# Substitutions in a minibinder against the C-deglycosylation enzyme beta subunit

The binder covers a surface formed mostly by loops on the beta subunit of a C-deglycosylation enzyme from Pseudomonadota. Aromatic and aliphatic side chains mingle there with arginines, and the 63-residue minibinder lays its first and third helices across them.

Target sequence: MMDHRAVSDNGLILTTSGVKIDVRLPWYRTLPLSVVEFLGVEIDGKAFDLEKLDFELEGKFMPLTSLRPKTNVWWYVLDSGFIHIDSPDFEKGKSYSVSVTVSFKPPYIQGLNRIIKTTKSLVAH

Starting binder sequence: DHAEYERDVRDTFRENPEYPPKYLERALAKIRELASLSDGAFAITFDMFMFSLLDEIGRALAQ

Predicted complex (target, then binder):
């Protein structure tokens, strides 16, 4: 069980328009993005509208809710992804409770979904 | 032929140094045990094994 891995330590990073959350695939091997789905993003208990968020992998941006068509984009387990949130509400040096819920299924096993929720107290840096 | 699975397992344990080394040894031994399976049967069987192993590690670390 990799409950601690979906959100990286020190993974709340200020951007010019808000923050990005450093996220990792919480599995032991590389999977295509098409089998990954984010189910929730919360900061200090506030649930964000997933339809308004972007996902970044290897410098390429896509809507967070549009991973399913990405059958030939692979998320390597050592690579960070980033969930981008546009919001003026974040302050450098302040601590926030960050929670990300991610679902994935290994491609060979029908009905064997994994859902991992990682919650961490992170300082925005 | 299963070198990518061994690499992925070793990478996982390197990224999670708090995992007891005995579990790495068990995962590598399981790869050898399953080596004669077809690629599809190997993948299914080893993914189920790793799910259970990682769950066992999580319980061990919680104590």

Helix 1 meets target R24, Y28, R29, Y76 and L78, while helix 3 meets target M2, W27, Y28, Y108, I109 and R114. All structures and binding effects here come from computation, not measurement. Each trial modifies the template, meaning the best design so far, and is compared with it. Residues belong to the binder unless labelled as the target's.

## 1. T12W

Relative to the template, T12W is predicted to bind about the same. In helix 1, T12 rests against target Y28 and hydrogen-bonds to its backbone. Tryptophan gives up that bond but packs against target R5, Y28 and V77. Elsewhere, D55 gains a backbone hydrogen bond with target M1, and D11 loses target Y76 and L78. The gains and losses may cancel, and the template is unchanged.

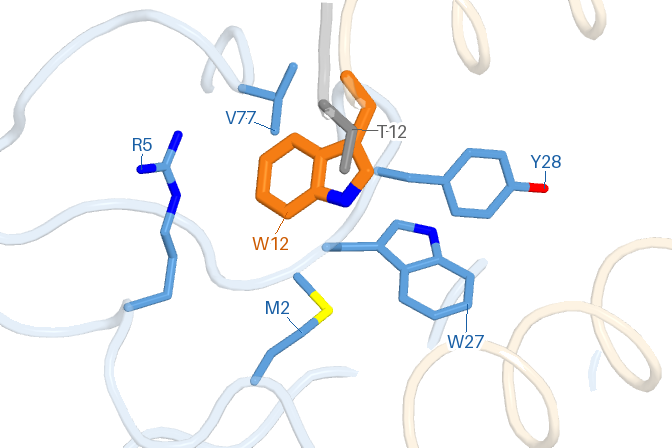
T12W beside target M2, R5, W27, Y28 and V77, with the old side chain gray, the new one orange and target residues blue. These views use one predicted model apiece and draw its polar contacts as dashes; the text goes by what most predictions agree on, which may be fewer bonds.

## 2. E15Q and D47K

With E15Q and D47K, the complex is predicted to form far less readily. E15 in helix 1 makes a salt bridge with target R24, while D47 in helix 3 lies against target W27 and I109 and hydrogen-bonds to target Y28. The variant cannot be placed reliably. Removing two negative charges and adding a positive one plausibly suits this arginine-bearing surface poorly.

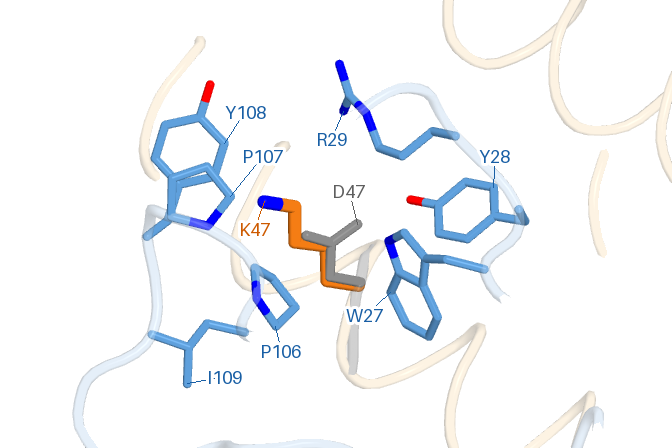
D47K, overlaid on the template's pose, among target W27, Y28, R29 and P106 to I109.

## 3. D47E and M48Q

The computed effect of D47E with M48Q is a decrease in binding. Glutamate keeps the charge of D47 but lengthens its reach, and glutamine puts a polar group where M48 grazes target I109 and L112. Either could disturb the fit of helix 3, but the modelled pose is too uncertain to say.

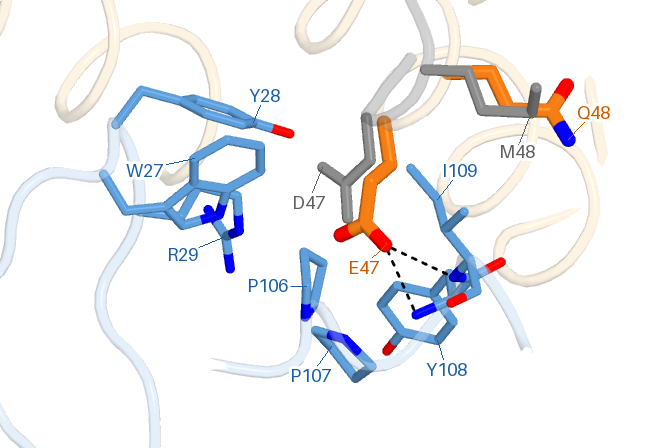
D47E and M48Q with target W27, Y28, R29 and P106 to I109.

## 4. Y5L and M50W

When introduced together, Y5L and M50W are predicted to impair binding severely. Y5 in helix 1 contacts target Y28 and hydrogen-bonds to target R29, and M50 meets the same tyrosine from helix 3. Leucine cannot make a side-chain hydrogen bond, and tryptophan may crowd the tyrosine, although no dependable pose supports either explanation.

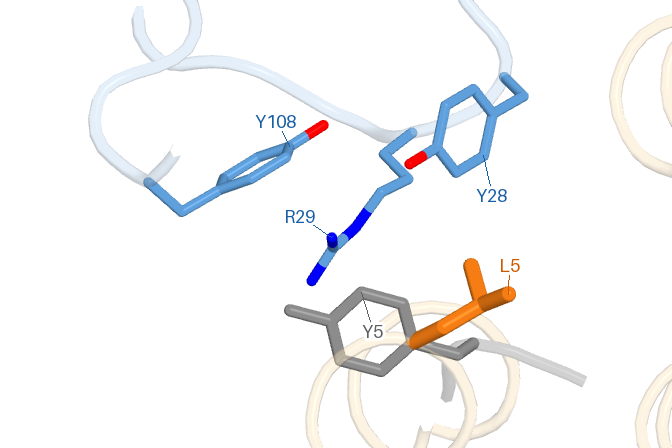
Y5L near target Y28, R29 and Y108.

## 5. E18G and I44L

Compared with the template, the E18G and I44L variant is expected to bind similarly. Loop residue E18 only brushes target H4, so glycine has little contact to lose. In helix 3, leucine packs against target Y108 as isoleucine does, suggesting some latitude in aliphatic shape. T12 loses its bond to the backbone of target Y28. Neither substitution is kept.

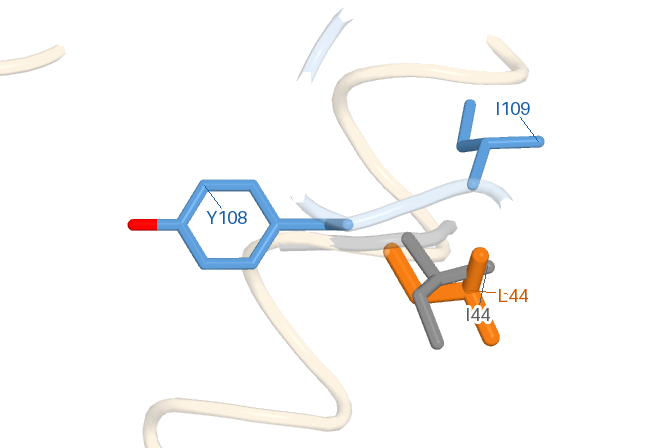
I44L beside target Y108 and I109.

## 6. R7E and D55A

After R7E and D55A, the complex is predicted to form less readily. Neither R7 in helix 1 nor D55 in helix 3 has a persistent target contact, and the variant's placement is uncertain. The contacts do not explain this loss.

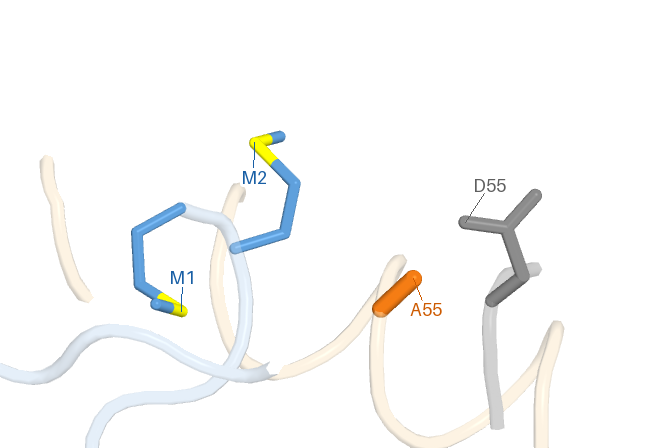
D55A near target M1 and M2.

## 7. Y19K and D47N

For Y19K with D47N, the predicted change in binding is a large decrease. Loop residue Y19 lightly touches target M2 and H4, and lysine replaces its ring with a flexible, charged chain. Asparagine preserves the size of D47 beside target Y28 but removes its charge. No reliable pose emerges, and this trial cannot separate the two effects.

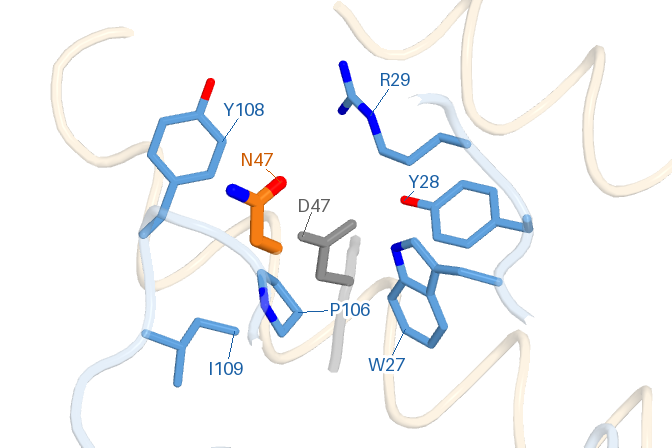
D47N, overlaid on the template's pose, with target W27, Y28, R29, P106, Y108 and I109.

## 8. T12S and D47N

In this binder, T12S with D47N has essentially no effect on predicted binding. Serine stays against target Y28 but loses the bond to its backbone. N47 retains the contacts of aspartate and adds a hydrogen bond to the backbone of target P107. Charge at position 47 thus seems dispensable here, which points to Y19K, alone or in combination, in trial 7. The starting design remains the template.

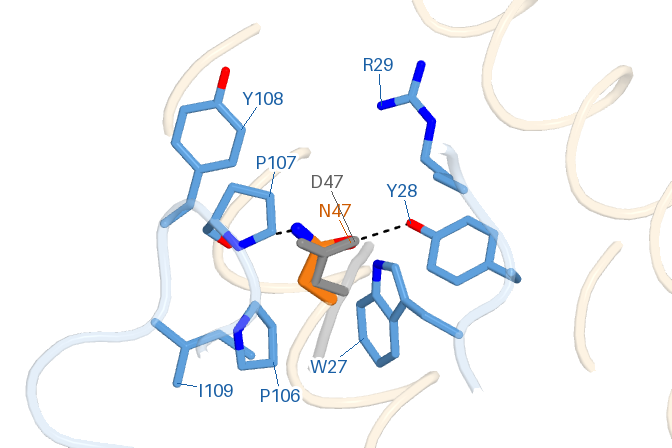
D47N among target W27, Y28, R29 and P106 to I109.

## 9. M50I

Relative to the template, M50I is predicted to bind worse. The unbranched methionine lies against target Y28, whereas the isoleucine variant has no well-defined pose. A shorter side chain that branches near the backbone probably follows the tyrosine ring less well.

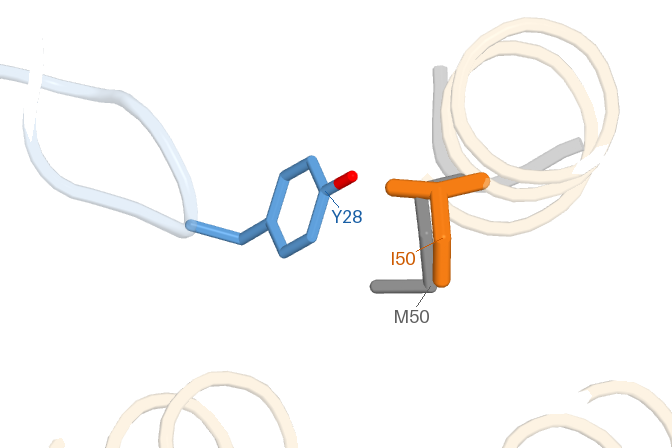
M50I beside target Y28.

## 10. T12V and M50I

With T12V and M50I, the complex is predicted to form far less readily. Both original residues contact target Y28, and the new contacts cannot be assigned. The drop exceeds that of M50I alone, so valine appears to add a cost in this background. Loss of the threonine hydrogen bond is an incomplete explanation, since trials 1 and 8 tolerate it.

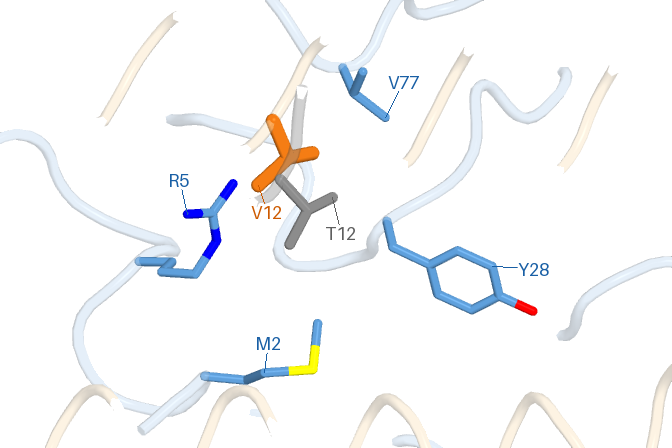
T12V with target M2, R5, Y28 and V77.

## 11. Y19F and L54Y

The computed result of Y19F with L54Y is a large fall in binding. Phenylalanine removes the hydroxyl of loop residue Y19, and tyrosine adds bulk and polarity where L54 in helix 3 meets target M2. Either may disturb the fit at the target's amino terminus, though the variant has no trustworthy pose.

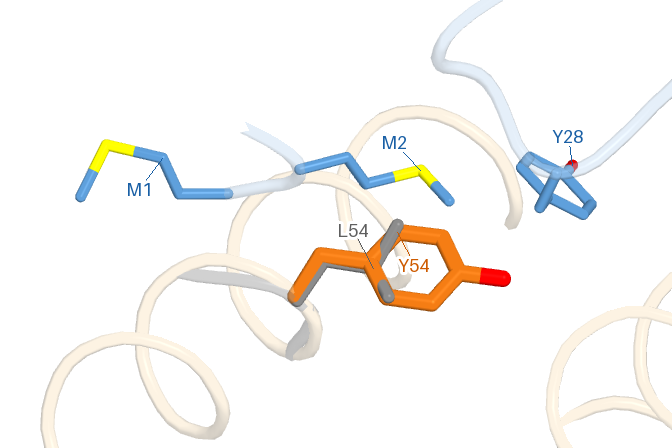
L54Y, overlaid on the template's pose, near target M1, M2 and Y28.

## 12. K22A and A41E

When introduced together, K22A and A41E are predicted to improve binding. Neither position 22 in helix 2 nor position 41 in helix 3 holds a steady target contact, before or after. Along helix 1, however, R7 now packs against target Y76 and D8 hydrogen-bonds to the side chain and backbone of target T30, while E4 and Y5 lose their polar links to target R29. The benefit is presumably indirect, perhaps through helix positioning or a more negative net charge. Both substitutions enter the template.

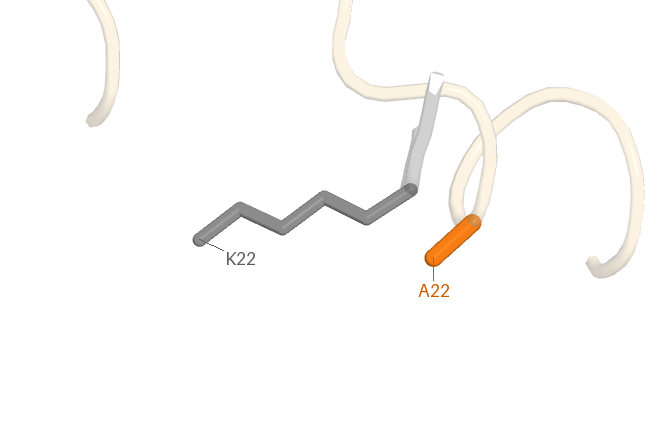
K22A, with no target residue close enough to be drawn.

## 13. D11H and F46W

Against the template, the D11H and F46W variant is expected to bind far worse. D11 in helix 1 hydrogen-bonds to target Y76 and touches target L78, and F46 in helix 3 rests on target Y28. Histidine may break the bond and tryptophan may overfill its space, but the variant cannot be positioned with confidence.

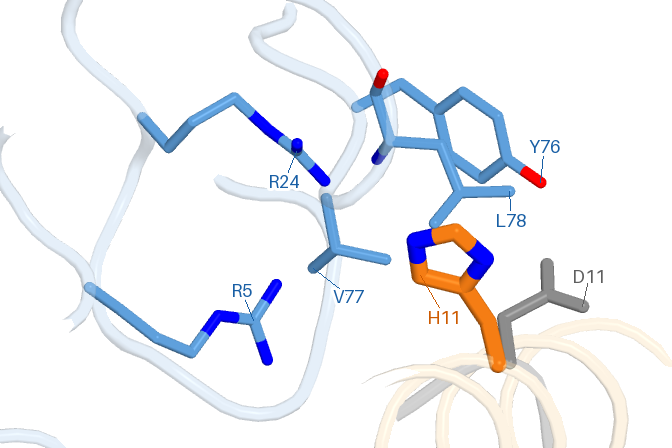
D11H, overlaid on the template's pose, with target R5, R24, Y76, V77 and L78.

## 14. Y19F and D47H

After Y19F and D47H, the complex is predicted to form much less readily. In the current template, Y19 hydrogen-bonds to the backbone of target M1, and D47 pairs with target R29 while bonding to target Y28. Phenylalanine lacks the hydroxyl, and a histidine ring may not fit where aspartate and asparagine do. The pose is unresolved, and either substitution could be responsible.

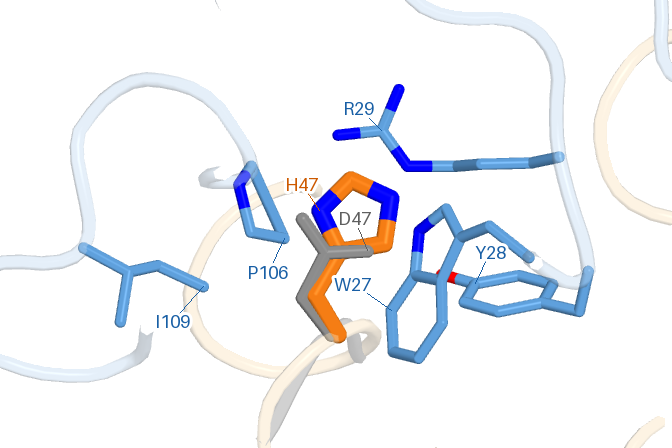
D47H, overlaid on the template's pose, among target W27, Y28, R29, P106 and I109.

## 15. E4M

The predicted change in binding for E4M is an increase. E4, early in helix 1, has had no stable target contact since trial 12, and methionine only skims target R29. A nonpolar side chain may suit this edge better than an unpaired charge, although so light a contact explains little. E4M is carried forward.

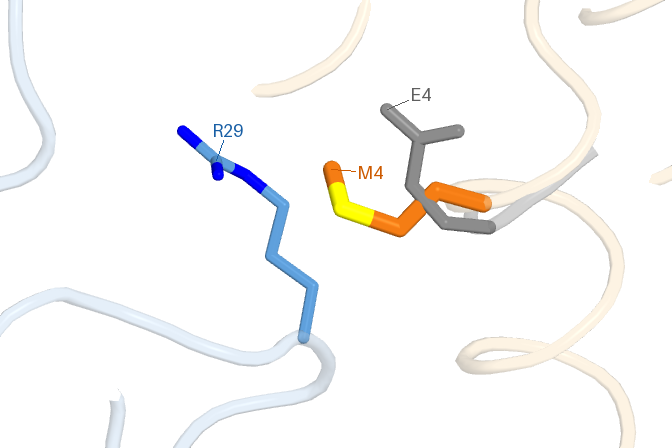
E4M near target R29.

## 16. T12I and I44V

Added to this binder, T12I and I44V improve predicted binding. Isoleucine trades the hydrogen bond of T12 for packing against target M2 and V77 as well as target Y28. V44 keeps the contacts of I44 with target Y108 and I109. Y19 and L54 lose their hydrogen bonds to target M1 but pack against it, and L54 leaves target W27. Broader nonpolar contact at position 12 may help, but neither substitution is tested alone, and trials 1 and 10 show that hydrophobicity there is no guarantee. Both are kept.

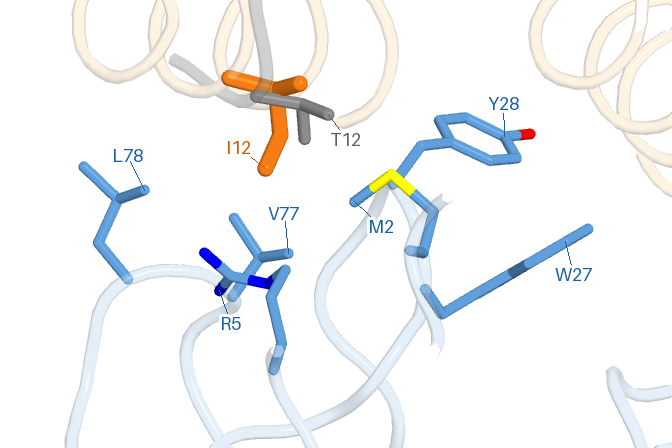
T12I among target M2, R5, W27, Y28, V77 and L78.

## The final design and what the target favors

The best design carries E4M, T12I, K22A, A41E and I44V. It is predicted to bind far better than the starting design, with a confidently modelled interface.

Final binder sequence: DHAMYERDVRDIFRENPEYPPAYLERALAKIRELASLSDGEFAVTFDMFMFSLLDEIGRALAQ

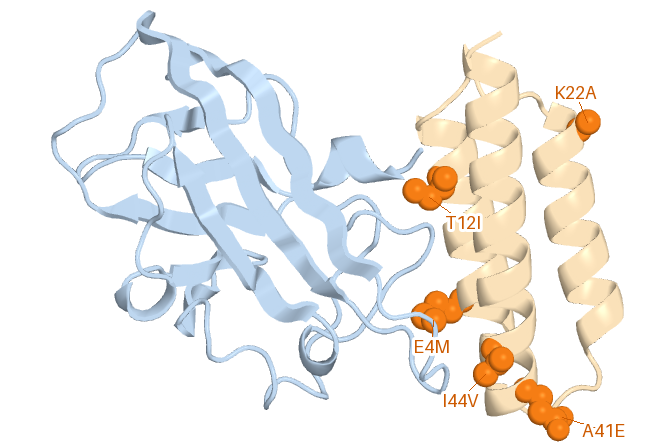
The whole final complex, with the target pale blue, the binder pale orange and side chains that differ from the start as orange spheres.

The predictions favor a close nonpolar enclosure of target Y28, supplied by V9, I12, F46, M50 and L54. Beside it, position 47 suits a short hydrogen-bonding side chain: aspartate bonds to target Y28 and R29, and asparagine is tolerated in one pairing. Aliphatic residues at positions 43 and 44 cover target Y108, and the aromatic F51 meets target W27 and R114. On helix 1, D8 and D11 provide hydrogen bonds to target T30 and Y76, while M4, Y5 and E15 lie against target W74, R29 and L78, respectively. Away from the interface, A22 and E41 are favored as a pair.

The clearest substitution to avoid is isoleucine at position 50. On the weaker evidence of paired substitutions, the predictions also disfavor longer or positive side chains at 47, larger aromatics at 46, 50 and 54, and the tested replacements of Y5, D11, E15 and Y19.